Mutating a minibinder against a rhodanese domain-containing protein

The target was a rhodanese domain-containing protein from Enterococcaceae.

Target sequence: MPSISVQDFANHFHDDAVVILDTRDHSSFAEYHLDNAISMPATSVPNRFGELAKDKTYFVLSHSGRRSEVLANFLVNKGYNAVHVIGGMRAYRQAFVAVA

Starting binder sequence: MSIWEQVAGLTAEEALEFLIKKLKKNAPPSLFKRLVRRLRRVFRRELRRAKRTVPADEVDEYVIYKLALEYVDFEEEIEEFLDDDD

Structure prediction before any mutation:
């Protein structure tokens, strides 16, 4: 079951073959998202996964990492390269988005 | 083992019953009935939607996906419930 820590995620999400799949709701995405992210809310994934490319690696991002485990496994079962981000956007922001 | 791995390959009805058993084991008694009602509502709604939205051989997977998402949300609600009075 492929997963990635927020530390390793932060070091690798700019890699050429990597796409951030942000599965939070649209309002969360609009409030804050990473530059390389595409928005695909978790409820839309069963209808929209065909939009994804099989030669990309998707780092699957949710609020807390709970939903992204389900989503990444679903996508792997469909033949996509998907890796869930442990701890989600919450963990990423706590670790890497400084409070001034 | 992820919840998806535990329910993938079941029928939607089998997945529902598995998740209800898991809620009985994991949820506080005061939440259990409410969470089961919500899960059964999701099952009925998403089964109806799946029959209109996806090929017949994908209906179970579609419903199981939606049940699994709801279930992991319940795990978070259970944790919040246990922490709420602190």
């Amino acid at each position: 079951m492929p997963s990635i820590s927020v530390q390793d995620f932060a070091n690798h999400f700019h890699d050429d073959a990597v796409v951030i799949l942000d599965t939070r709701d649209h309002s969360s995405f609009a409030e804050y998202h990473l530059d390389n992210a595409i928005s695909m809310p978790a409820t839309s994934v069963p209808n929209r996964f065909g939009e994804l490319a099989k030669d990309k690696t998707y780092f699957v991002l949710s609020h807390s990492g709970r939903r992204s485990e389900v989503l990444a496994n679903f996508l792997v079962n469909k033949g996509y390269n998907a890796v869930h981000v442990i701890g989600g956007m919450r963990a990423y922001r706590q670790a890497f988005v400084a409070v001034a | 083992m992820s919840i998806w791995e535990q329910v993938a390959g079941l029928t939607a009805e089998e997945a529902l019953e598995f998740l209800i058993k898991k809620l009985k084991k994991n949820a506080p008694p005061s939440l259990f009935k409410r969470l089961v009602r919500r899960l059964r509502r999701v099952f009925r709604r998403e089964l109806r939607r799946a029959k209109r939205t996806v090929p017949a051989d994908e209906v179970d997977e579609y419903v199981i996906y939606k049940l699994a998402l709801e279930y992991v949300d319940f795990e978070e609600e259970i944790e919040e419930f246990l922490d709420d009075d602190d």

Every structure and every effect on binding described here was predicted by computation, not measured.

Trial 1 made the binder mutation K66F, which was predicted to be helpful. On binder helix 4, the lysine had only grazed target T43 and P46, whereas phenylalanine rested against both, probably offering a better match for their nonpolar surfaces. This became the best design so far.

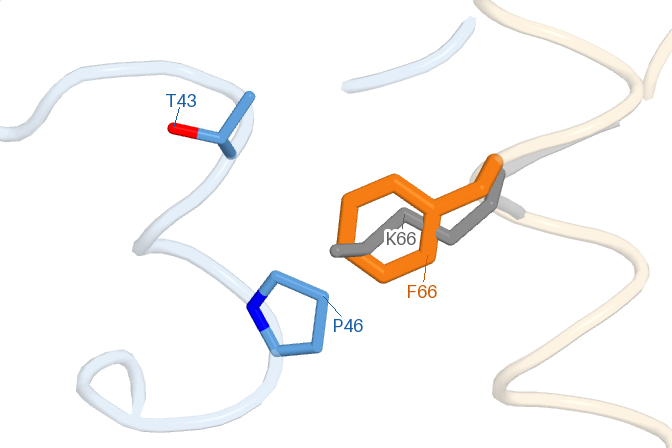
K66F beside target T43 and P46, with the old side chain in gray, the new one in orange and target residues in blue. These views use one predicted model apiece and draw its polar contacts as dashes; some don't hold up in repeat predictions, and the text doesn't count them.

In trial 2, W4Q + L69M + E75D ranked worse and was dropped. On helix 1, glutamine lost the tryptophan's contacts with target V70 and F74. Methionine traded target V70 for L71, while aspartate kept the salt bridge to target R66. Reduced hydrophobic contact was a plausible cause.

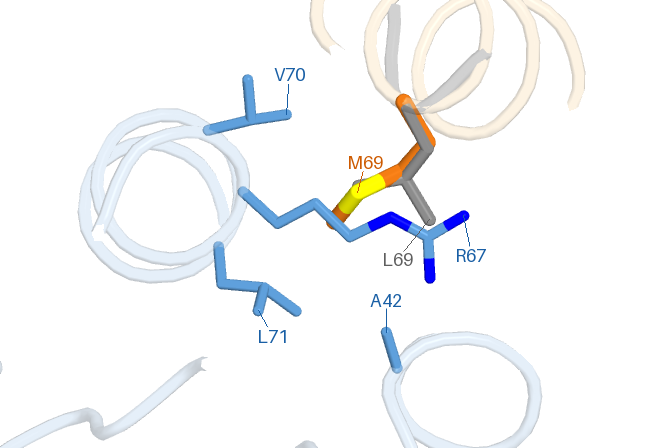
L69M with target A42, R67, V70 and L71.

Trial 3, Y65V + V72A + E76D, ranked better, and all three mutations were carried forward. Valine gave up a hydrogen bond to the target A42 backbone but still touched target P46 and F74, and alanine stayed against target R66 and R67. Aspartate exchanged a salt bridge to target R90 for one to R66 and a hydrogen bond to S64. Binder Y62 also gained a hydrogen bond to target N47. Together, the smaller side chains may have let helix 4 settle more favorably.

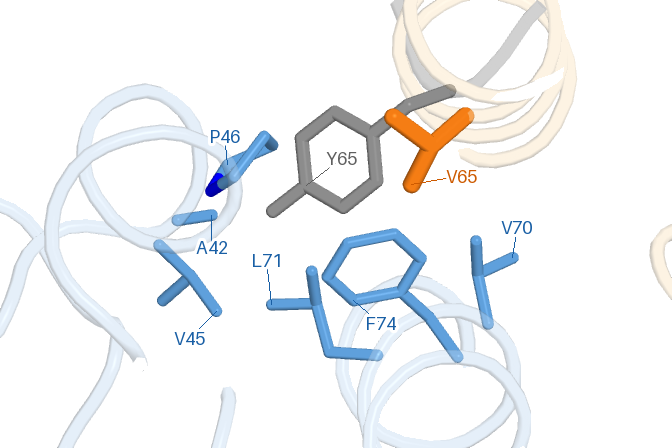
Y65V with target A42, P46, L71 and F74.

W4F + E61S, in trial 4, was predicted to be neutral and was not kept. Phenylalanine added contact with target V70, while serine, on helix 4, lost the salt bridge to target K78. The effects may have cancelled, or both may have been small.

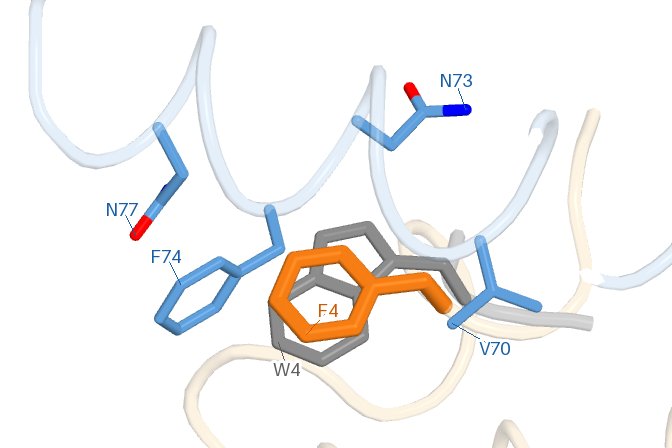
W4F with target V70, N73, F74 and N77.

Trial 5 combined E61S + V65Y + D76E, which ranked far worse and was discarded. The salt bridge to target K78 disappeared, and binder residue 76 switched from target R66 back to R90. Tyrosine regained its backbone hydrogen bond to target A42, but binder Y62 lost hold of target N47. Restoring one hydrogen bond apparently could not offset the losses around it.

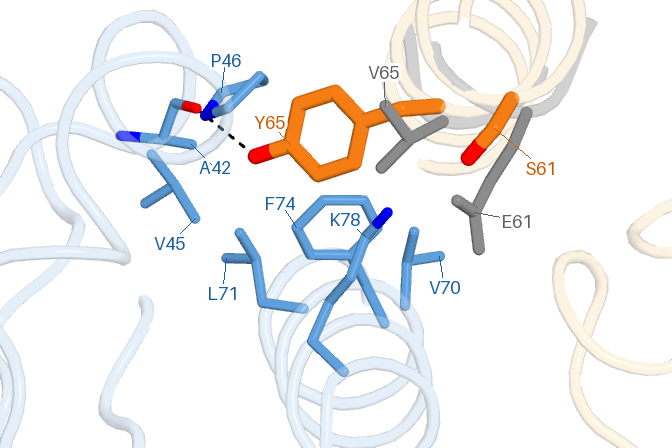
V65Y and E61S with target A42, P46, F74 and K78.

In trial 6, F66R + D76K was predicted to be strongly deleterious and was rejected. Arginine lost the ring's contact with target T43, and lysine lost both the hydrogen bond to target S64 and the salt bridge to target R66. A positive charge probably suited that arginine's neighborhood poorly, though the two mutations were not separated.

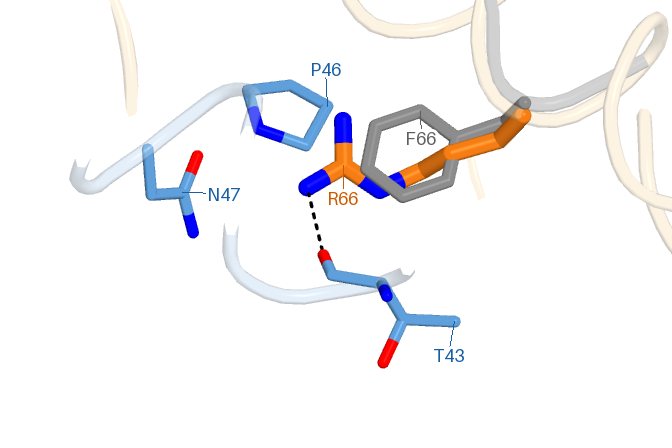
F66R with target T43, P46 and N47.

Trial 7 tested A68V alone, and the design was less likely to bind, by the model. Both side chains reached target V70 from helix 4, so the extra bulk found no new partner, while binder S2 lost contact with target E69. This suggested limited room at binder position 68, and alanine stayed.

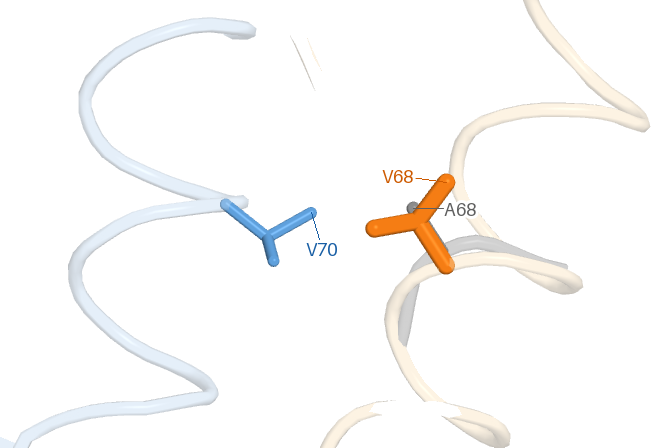
A68V with target V70.

W4M + L69K, in trial 8, ranked far worse and was set aside. The model could not place this binder reliably, leaving no new contacts to compare. Binder L69 had nestled among target A42, R67, V70 and L71, where burying a charge would probably be costly, but removing the tryptophan may also have mattered.

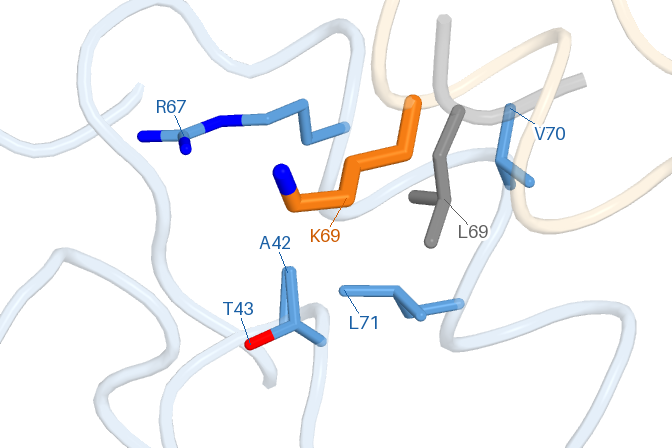
L69K with target A42, R67, V70 and L71.

Trial 9, K22Q + E75Q, was predicted to be harmless but brought no gain, so it was not adopted. Binder position 22, on helix 2, had no lasting target contact either way. Binder Q75 still touched target R66 without the salt bridge, a loss perhaps offset by a new bridge between binder E58 and target K78.

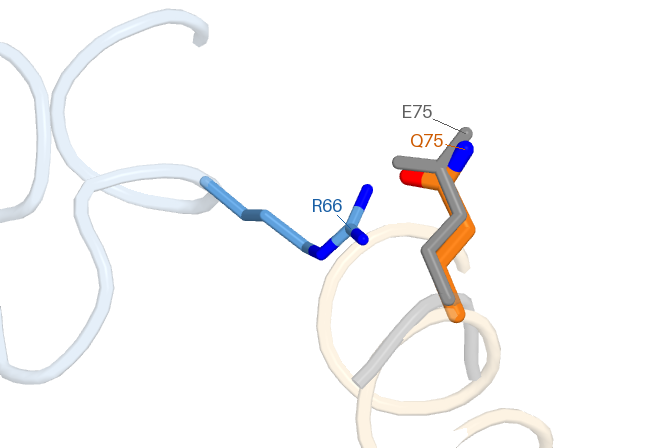
E75Q with target R66.

In trial 10, A8F + A68G was predicted to be beneficial and gave the new best design so far. On helix 1, alanine had made no consistent contact, but phenylalanine reached target V70, N73 and F74. Glycine only brushed target V70, binder W4 shifted from target F74 to E69 and V70, and binder S2 gained a hydrogen bond to target E69. The new ring probably covered the hydrophobic patch more fully, perhaps with glycine making room.

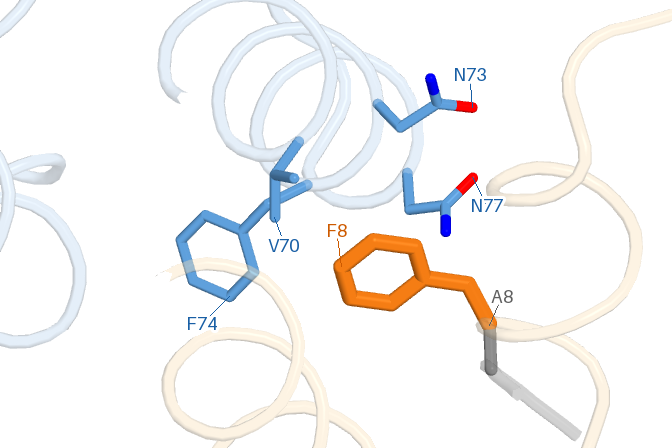
A8F with target V70, N73, F74 and N77.

Trial 11 introduced V65Y + E75Q + D76E, which ranked worse and was dropped. Tyrosine touched more of the target than valine had, yet binder Y62 again parted from target N47. Binder positions 75 and 76 both lost their salt bridges to target R66, with the latter turning to target R90. These polar losses likely outweighed the added contact.

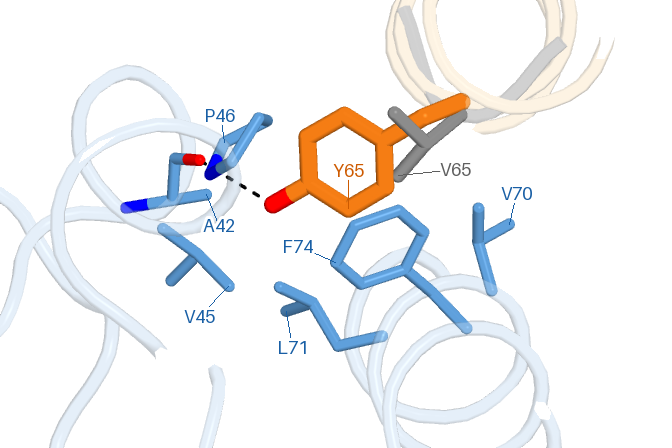
V65Y with target A42, V45, P46, L71 and F74.

With F8A + V65Y in trial 12, the design was less likely to bind, by the model, and neither mutation was kept. Alanine gave up the ring's contacts with target V70, N73 and F74. Tyrosine bonded to the target A42 backbone, but binder Y62 again fitted less closely against target N47, hinting that a large residue at binder position 65 disturbed its neighbors.

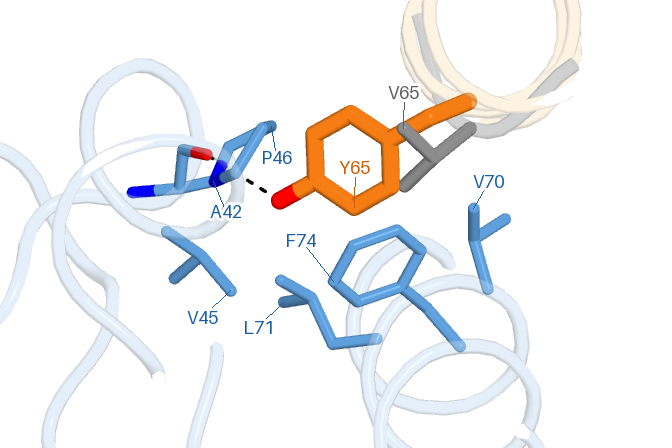
V65Y with target A42, P46, V70, L71 and F74.

Trial 13, E61L + G68I, was predicted to be harmful and was discarded. Leucine replaced the salt bridge to target K78 with nonpolar contact to target F74. Isoleucine leaned on target V70, while binder F8 lost target V70 and N73. Crowding would fit the earlier A68V result, although the missing salt bridge may have contributed.

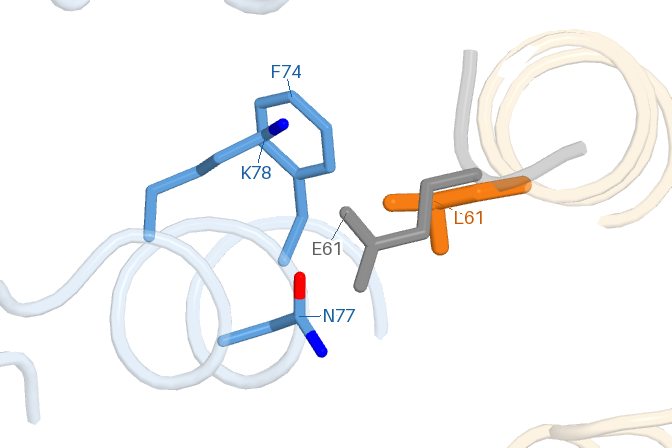
E61L with target F74, N77 and K78.

L69Y + E75K, in trial 14, ranked far worse and was rejected. Tyrosine kept most of leucine's contacts and added a hydrogen bond to the target A42 backbone, but binder S2 and Y62 lost their hydrogen bonds. Lysine put a positive charge beside target R66 in place of a salt bridge. Repulsion and excess bulk were both plausible causes.

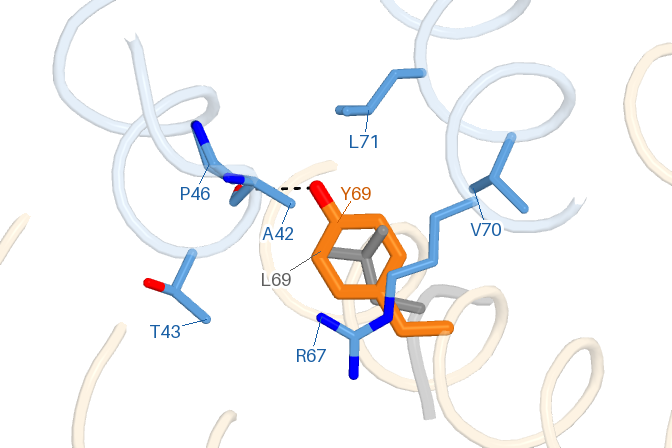
L69Y with target A42, R67, V70 and L71.

In trial 15, E5M + G68I + E79Q was predicted to be very harmful and was not kept. Methionine lost a hydrogen bond from helix 1 to the target M1 backbone, and glutamine lost a salt bridge to target R66. As isoleucine met target V70, binder F8 again lost that contact. Polar losses may have compounded the crowding.

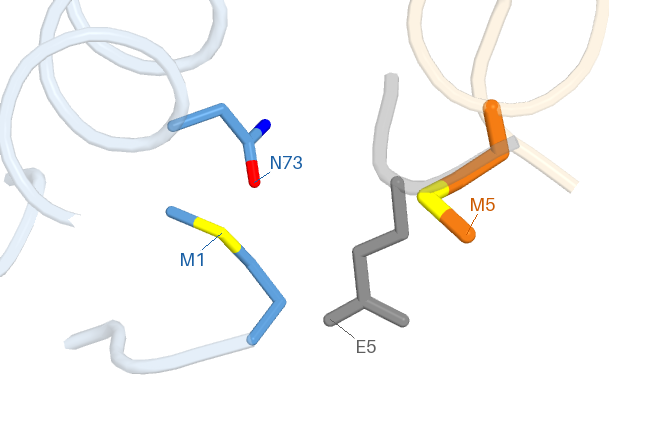
E5M with target M1 and N73.

Trial 16 tested F8L + F66H, which ranked worse and left the best design so far unchanged. Leucine touched target N73 but no longer V70 or F74, suggesting that it was too small to span the patch. Histidine retained target T43 and P46, so the contacts did not reveal any cost there.

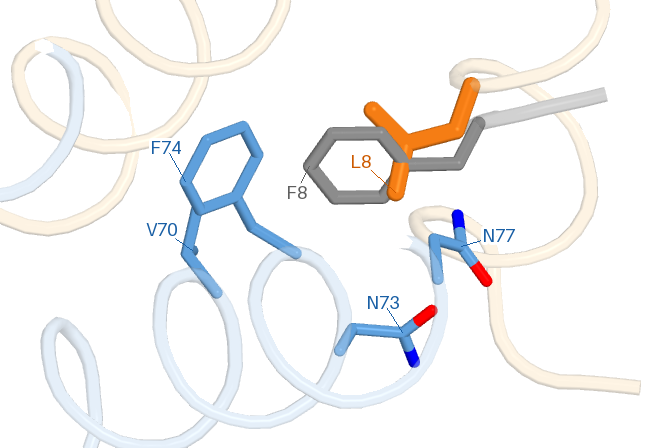
F8L with target V70, N73, F74 and N77.

The best design overall came from trial 10 and carried A8F + Y65V + K66F + A68G + V72A + E76D. It ranked far better than the starting design, and its interface was predicted with confidence.

Final binder sequence: MSIWEQVFGLTAEEALEFLIKKLKKNAPPSLFKRLVRRLRRVFRRELRRAKRTVPADEVDEYVIVFLGLEYADFEDEIEEFLDDDD

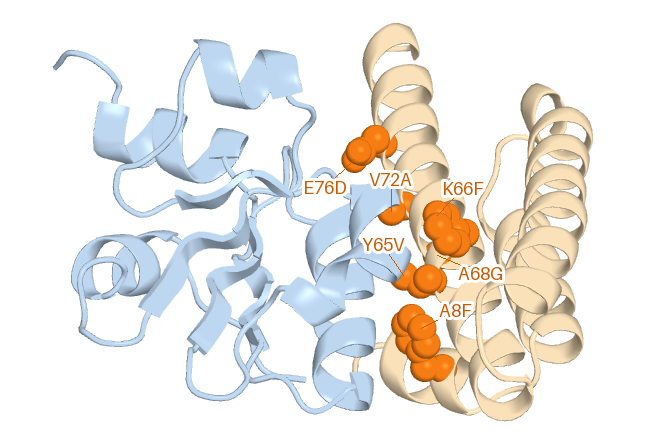
The whole final complex, with the target in pale blue, the binder in pale orange and side chains that differ from the start as orange spheres.

Against this target, the predictions favored a hydrophobic center flanked by acidic side chains. In the center, binder F8 covered target V70 and F74 with W4 alongside, binder F66 lay against target T43 and P46, and binder L69 sat among target A42, V70 and L71. The preferred design had small residues at binder positions 65, 68 and 72, although only position 68 was tested alone. Around the center, binder E75, D76 and E79 paired with target R66, binder D73 with target R67 and binder E61 with target K78, while binder Y62 hydrogen-bonded to target N47.

Designs lacking the salt bridge from either binder E61 or E75 could still rank about the same. The changes to avoid, judged mostly from combined mutations, were positive charge at binder positions 69, 75 and 76, bulk at 65 and 68, and loss of the ring at 8. The predictions favored side chains that fitted alongside their neighbors over those that simply touched more of the target.